User: The target is a DUF721 domain-containing protein from Ignavibacteria, possibly a single domain: MFKKFGDVFYSDPAFENIRKTIKNAEITEKFHEIFPGLEDHVTVTKFRNGALSLYVDNSVLKHELKTNDQLMINRINTWFKEEVVTEIKFVNKV

The starting design is an antibody Fv: VH: QVHLQQSGAELLRPGTSVKMSCKASGYTSSLDYIGWTKQRPGHGLEWIGDILPIIDKTNYNEKFKGKATLTADKSSSTAYMQFSSLTSEDSAIYYCARTESVLEYPGSMKYWGQGTSVTVSS VL: DIILTQDELSNPVTSGESVSISCRSSKSLLNPAGENLLNWFLQRPGQSPQLLIYLGSNRLSGVSDRFSGSGSGTDFTLEISRVKAEDVGVYYCQQAYQLRRTFGGGTKLEIK

The two are predicted to dock like this:
Amino acid sequence: MFKKFGDVFYSDPAFENIRKTIKNAEITEKFHEIFPGLEDHVTVTKFRNGALSLYVDNSVLKHELKTNDQLMINRINTWFKEEVVTEIKFVNKV
Amino acid sequence: QVHLQQSGAELLRPGTSVKMSCKASGYTSSLDYIGWTKQRPGHGLEWIGDILPIIDKTNYNEKFKGKATLTADKSSSTAYMQFSSLTSEDSAIYYCARTESVLEYPGSMKYWGQGTSVTVSS
Amino acid sequence: DIILTQDELSNPVTSGESVSISCRSSKSLLNPAGENLLNWFLQRPGQSPQLLIYLGSNRLSGVSDRFSGSGSGTDFTLEISRVKAEDVGVYYCQQAYQLRRTFGGGTKLEIK
């Protein structure tokens, strides 16, 4: 039942824009559930075409996250059980 | 491959303070939490709190707020816990542990120190 | 706080037997990714706690395959097959669902 509905919803080209909008909202909303230790210092500013943009208000933390960006990608994609994020960008402002 | 070395046993009088240390050696991540637990004789394990040193983020069990103070010195890879206003109820073994990276699996305590025995006598 | 309840074993266990240790949570420990944020530790006499099982059922590298974690949501079990003298100690479950960790009261394993 879920597979049939979910497969139609997520695979049908006619629903592609809706799928992208749902993924953007889910990632932004769930980011702090995925990384609860970061909630005070990291803000999701944008998610588009597999690129997740983050503002980090602490420069030491920002450098460590840049170094470990693949771990972040792996954790997010495990959470969603899907290759949702392909790269992480670090921006200078919210 | 991480080793956590805790400071030695303490014998203290009521009303005083104690500061104990937990030094990491071996391969460590700057993104690990360092947690502290209390174990009174004949009792189970009780989580006190943890610290993420890279940003000085602390989380405390409400029971220990105002009692415990967690700090860290990144340059020496050493975490500290200070207890104030000691009573006999503070007599326990105190363990430090490093948890999983904030980016991987939160909350496992994979590497443990040997414990610091604190005795508060009248 | 999430409260974890562990039952006592009623009797010492005979070497070579299997034993099951339970842990019940006041709140589901299952996250949206389908992970059960529940760990199992063994504390042998005079030693620090040792992680055995993470995420409900994953055995830490180097831990004997005689240890098996199972369960989901609120009810979890640690099974120890062919119990040996080295298994003596207190077993704790610990929830990692919240940043504020809590432990179960512990289950003492003794061998007669």

How does it sit?

Advisor: Structures and outcomes here are computed, not measured, and reflect how a structure predictor rates each variant's interface. Numbering runs sequentially along each chain, with binder residues marked VH or VL.

VH S30, L31 and I54 meet the target's helical E64, while VH L103 lies against target F35, L65, N68 and M72. VL P32 and A33 rest on target W79, and VL E35 forms a salt bridge with target R75.

User: What does VL A33N do?

Advisor: It is expected to hurt. Like alanine, asparagine touches target W79, and it adds a hydrogen bond to that residue's backbone. The bond may not repay the cost of partly burying an amide.

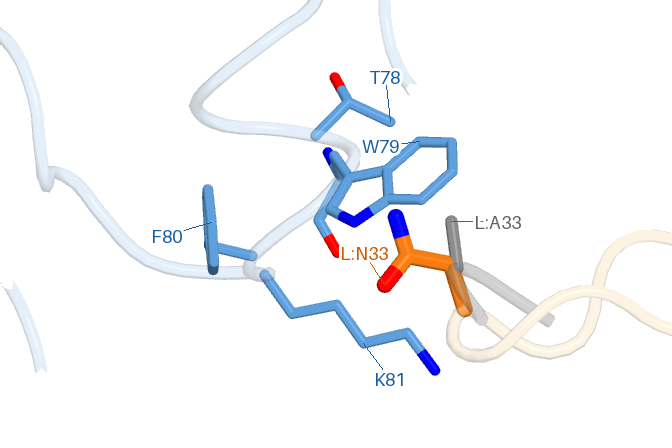
VL A33N beside target W79, with the old side chain gray, the new one orange and target residues blue. Only one of the repeated predictions is pictured each time, with dashes for its possible hydrogen bonds; the text follows the consensus of the predictions, so the two can differ.

User: And VH L31F with VL N58I?

Advisor: This candidate is more likely to bind, by the model, and becomes the parent sequence. Leucine meets only target E64, whereas phenylalanine also reaches L61 and L65. That hydrophobic packing plausibly outweighs losing VH K57's salt bridge to target D40 and VH V102's packing on G37 and L38. VL 58 makes no lasting contact either way, but neither mutation is tested alone.

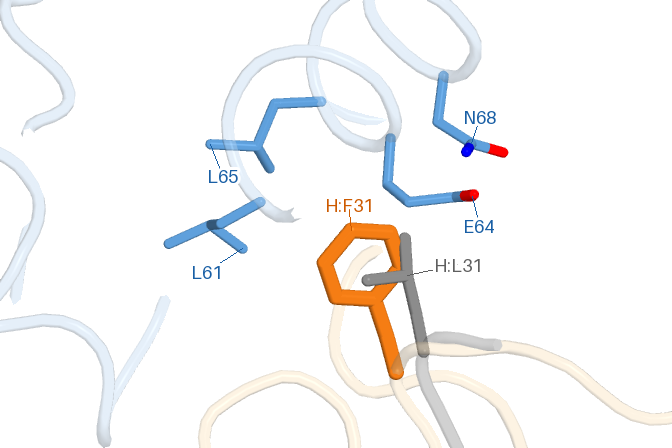
VH L31F with target L61, E64, L65 and N68.

User: What about VH F31Y?

Advisor: Expect it to hurt badly. The ring keeps target E64 but loses both leucines, perhaps because its hydroxyl fits poorly among them. VH S30 and I54 also leave E64, and VH E104 leaves target L71, although VH K57's salt bridge and VH I55's contact with target N58 return.

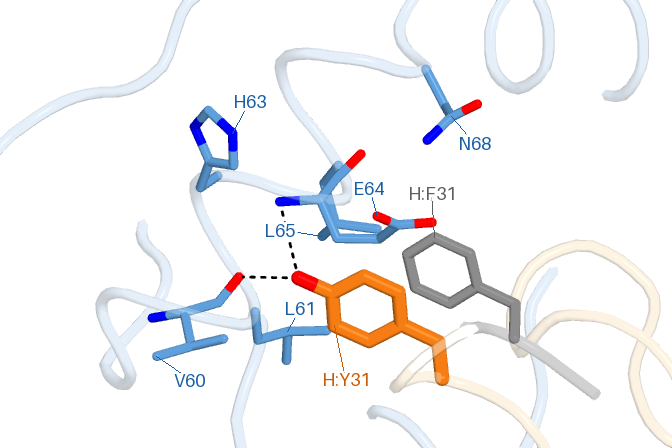
VH F31Y near target L61, E64 and L65.

User: VH Y105F?

Advisor: The model sees essentially no change. Tyrosine only grazes target R75 and phenylalanine has no stable contact, so the hydroxyl seems dispensable. The parent sequence stays.

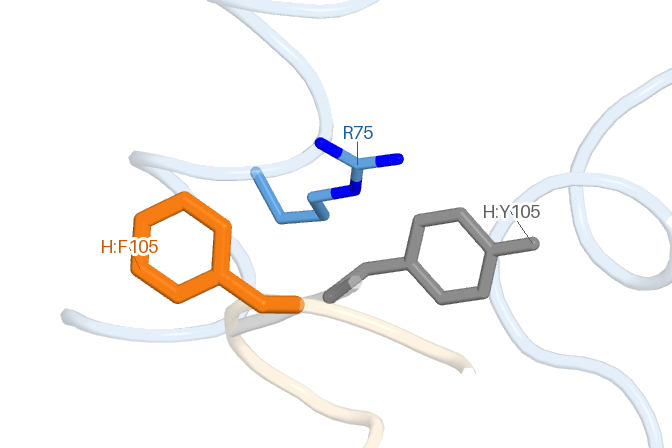
VH Y105F with target R75.

User: Suppose VH L103I, VH Y105D and VL E35K come together.

Advisor: Binding becomes far less likely, by the model, with no reliable placement on the target. Isoleucine branches differently from the leucine lying against target F35 and M72, and lysine replaces target R75's salt-bridge partner with a like charge. Either could matter, as could the new aspartate.

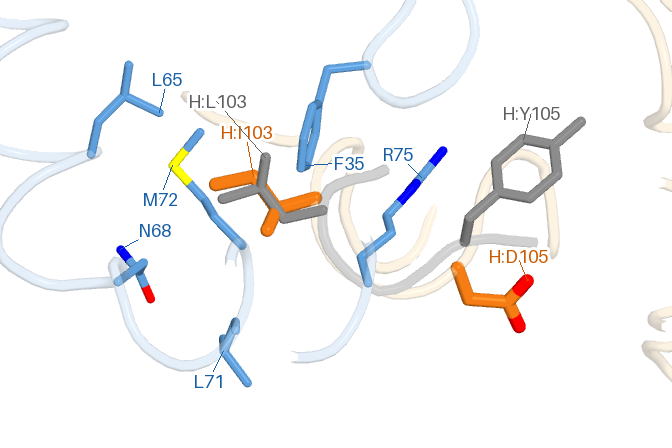
VH L103I and Y105D with target F35, M72 and R75.

User: How does VL N31S fare?

Advisor: It is predicted to hurt. Asparagine brushes target R75, and the shorter serine makes no consistent contact. So faint a touch hardly explains the result.

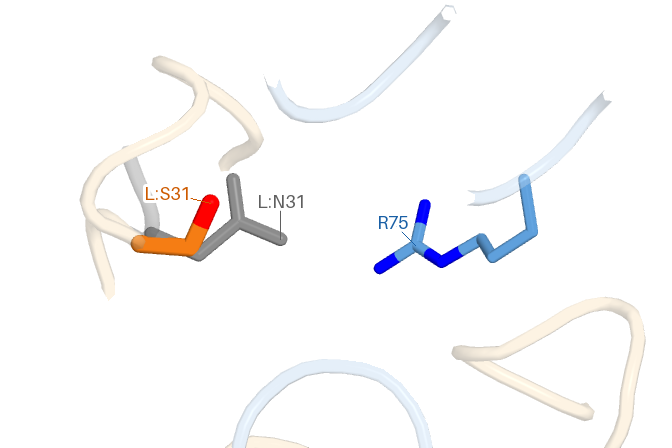
VL N31S with target R75.

User: VH L103E plus VL P32W?

Advisor: The pair is expected to hurt greatly, and the model cannot dock it with confidence. Glutamate brings charge to a largely hydrophobic site, while bulky tryptophan replaces the rigid proline against target W79. Their effects cannot be separated.

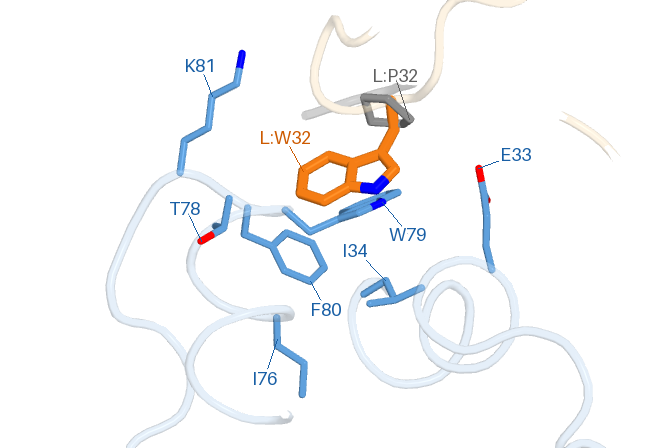
VL P32W, laid onto the parent's pose, near target E33 and W79.

User: What happens with VL L99A?

Advisor: The candidate is about as likely to bind as its parent, by the model, and is not kept. Alanine gives up leucine's packing on target P36, suggesting that this contact contributes little.

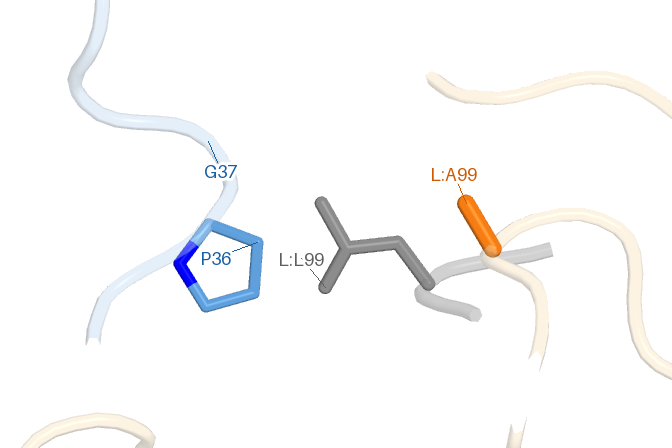
VL L99A with target P36 and G37.

User: Take VH F31N, VH Y105V and VL A33V.

Advisor: Together they make binding much less likely, by the model, and the pose becomes uncertain. Removing the ring from target L61 and L65 is a plausible cause, though the valines also alter positions beside target R75 and W79.

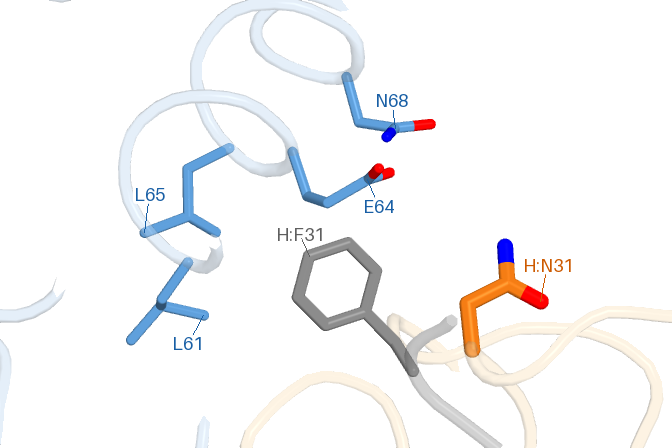
VH F31N, laid onto the parent's pose, with target L61, E64, L65 and N68.

User: And VH I54M, K57N and Y105N?

Advisor: These are expected to hurt. Methionine keeps isoleucine's contacts with target V60 and E64 but misses L61, and VH S30 loses packing on E64. VH N57 hydrogen-bonds to the backbone of target G37, where lysine packs in the parent, and VH N105 no longer grazes target R75. Looser helix packing may be responsible, but no mutation is isolated.

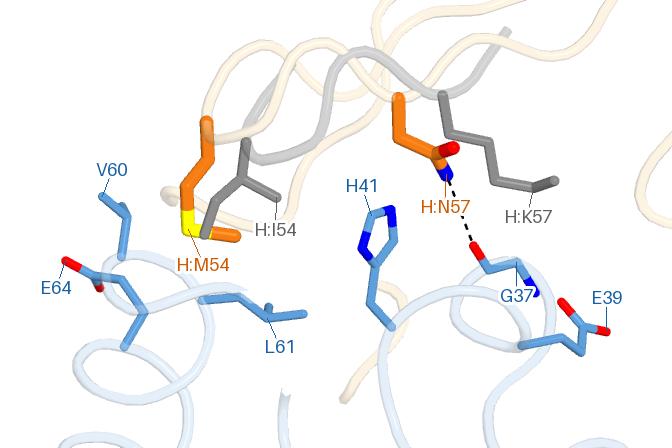
VH I54M and K57N with target G37, V60, L61 and E64.

User: VH L103F by itself?

Advisor: By the model, it is less likely to bind. Phenylalanine retains target F35, L65 and M72 but loses N68. Both side chains are hydrophobic, so leucine's shape probably fits better.

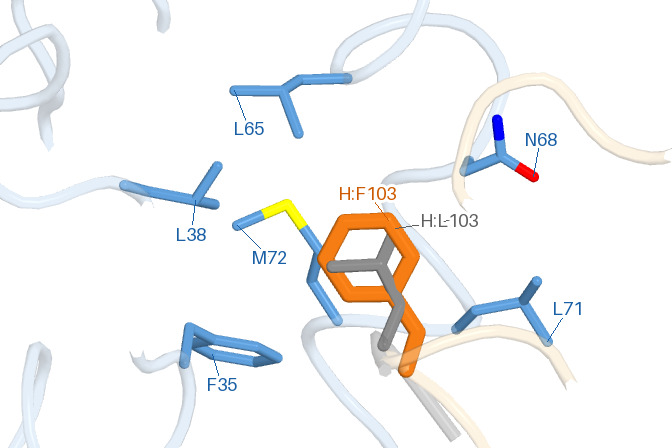
VH L103F among target F35, L65, N68 and M72.

User: What of VH V102M?

Advisor: This mutation is expected to help, giving a new parent sequence. Valine only skims target I34 and F35, while methionine packs against F35 and L38. Its longer, flexible chain apparently reaches hydrophobic surface that valine leaves uncovered.

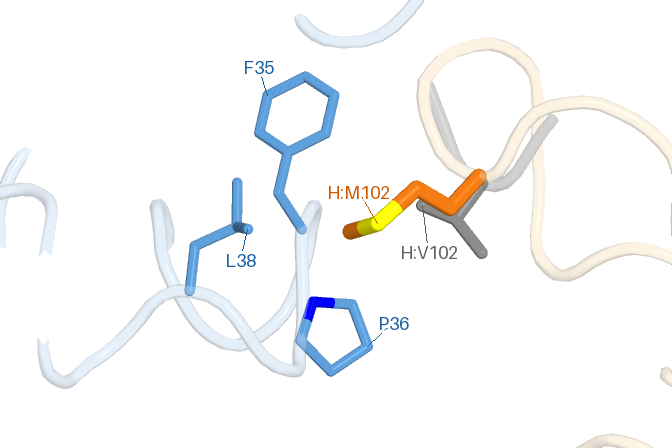
VH V102M with target F35, P36 and L38.

User: Consider VH F31N, VH L103K and VL L99M.

Advisor: The model finds binding far less likely and offers no dependable pose. Polar or charged groups replace both side chains touching target L65, probably costing hydrophobic packing. The part played by VL M99, replacing the leucine on target P36, is unknown.

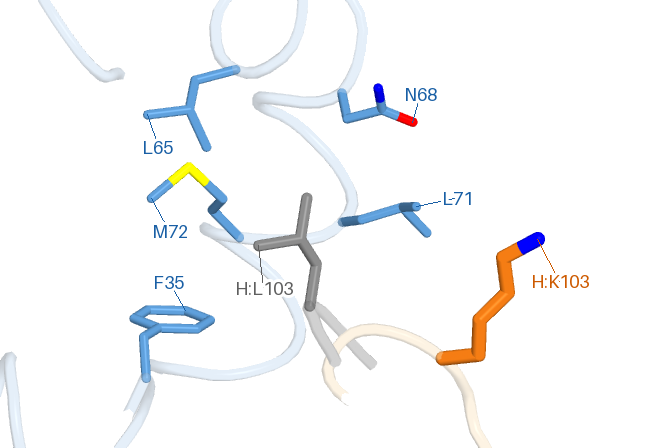
VH L103K, laid onto the parent's pose, with target F35, L65, N68 and M72.

User: How about VH E104R, VH S108A and VL Q98G?

Advisor: The candidate is more likely to bind, by the model, and all three enter the parent sequence. Arginine packs on target L71 just as glutamate does, and the other two positions make no persistent contact before or after. Elsewhere, VL P32 gains target E33 and VL L99 gains G37. The loops may settle differently, but no single mutation can be credited.

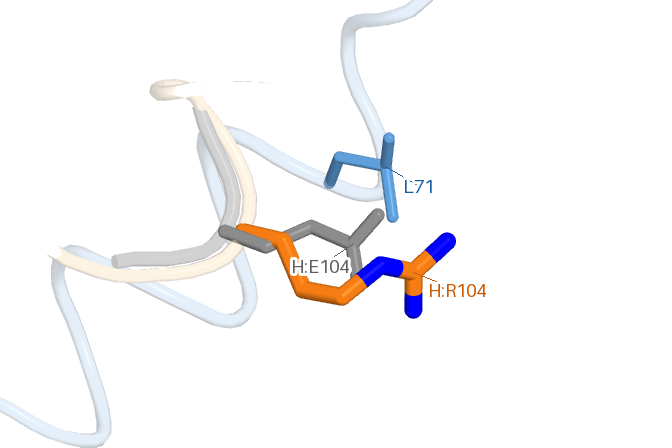
VH E104R with target L71.

User: VH L52F?

Advisor: It is expected to hurt severely. The ring packs against target L38, which leucine scarcely reaches, but VH L103 loses target L65 and VL's new contacts with target E33 and G37 disappear. The extra bulk may push the binder out of position.

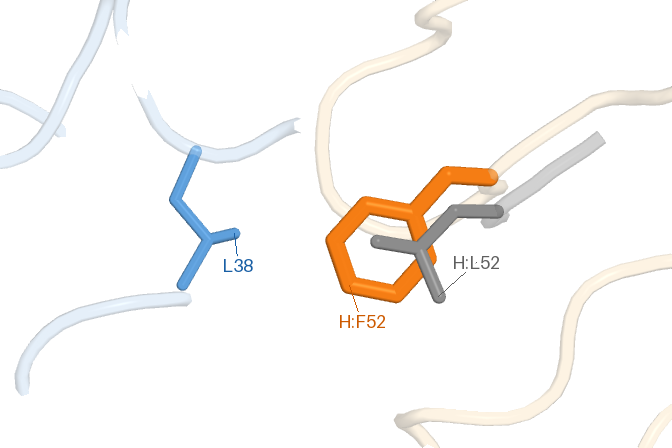
VH L52F with target L38.

User: What about VH L103V, VH R104N and VL G34S?

Advisor: Binding is much less likely, by the model. Valine keeps target F35 and M72 and gains L71, but loses L65 and N68. Asparagine leaves L71 and only brushes R75. Serine adds a hydrogen bond to target K81 where glycine has no contact, yet VH M102 loses target F35, and VL loses target E33 and G37. The shorter VH side chains may loosen the fit, though the blame cannot be divided.

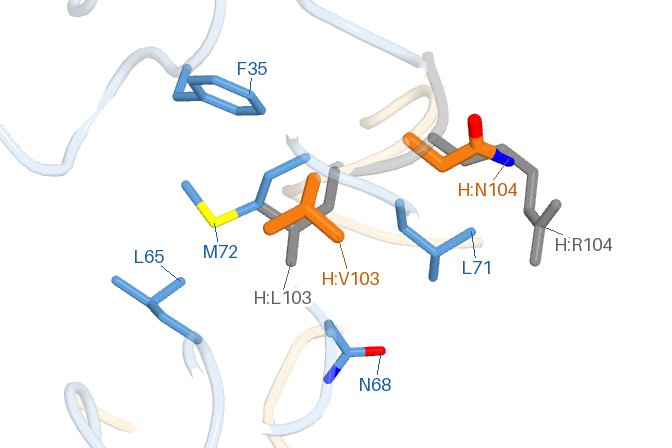
VH L103V and R104N with target F35, L65, N68, L71 and M72.

User: And VH T99S?

Advisor: It is expected neither to help nor to hurt. Neither threonine nor serine engages the target, and the parent sequence stands.

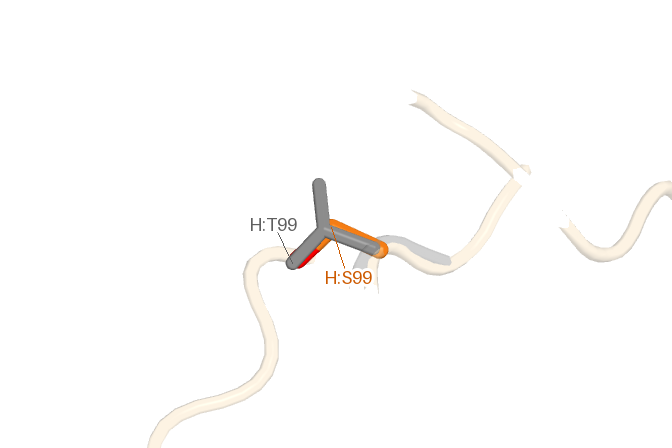
VH T99S, with no target residue close enough to draw.

User: Which design comes out best, and what does this target want?

Advisor: The best carries VH L31F, V102M, E104R and S108A with VL N58I and Q98G: VH: QVHLQQSGAELLRPGTSVKMSCKASGYTSSFDYIGWTKQRPGHGLEWIGDILPIIDKTNYNEKFKGKATLTADKSSSTAYMQFSSLTSEDSAIYYCARTESMLRYPGAMKYWGQGTSVTVSS VL: DIILTQDELSNPVTSGESVSISCRSSKSLLNPAGENLLNWFLQRPGQSPQLLIYLGSIRLSGVSDRFSGSGSGTDFTLEISRVKAEDVGVYYCQQAYGLRRTFGGGTKLEIK

By the model, it is far more likely to bind than the start, and its interface is confidently predicted.

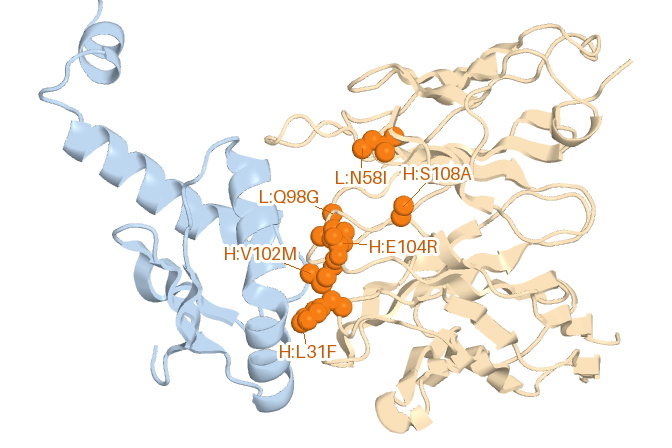
The final complex, with the target pale blue, the binder pale orange and side chains that differ from the start as orange spheres.

The predictions favor well-fitted hydrophobic side chains at the center: phenylalanine at VH 31 against target L61, E64, L65 and N68, methionine at VH 102 against F35 and L38, and leucine at VH 103 against F35, L65, N68 and M72. Around them, the best design keeps VH S30 and I54 at target E64, VH R104 on L71, VL N31, P32 and A33 on W79, and VL E35 paired with R75. VL 99, VH 99 and VH 105 each tolerate the one substitution tried alone.

The predictions argue against a ring at VH 52 or 103, tyrosine at VH 31, serine at VL 31 and asparagine at VL 33. Asparagine at VH 31 and charge at VH 103 also look risky, though they appear only in combinations. An added hydrogen bond or contact is not enough to improve the prediction, especially when existing packing is lost.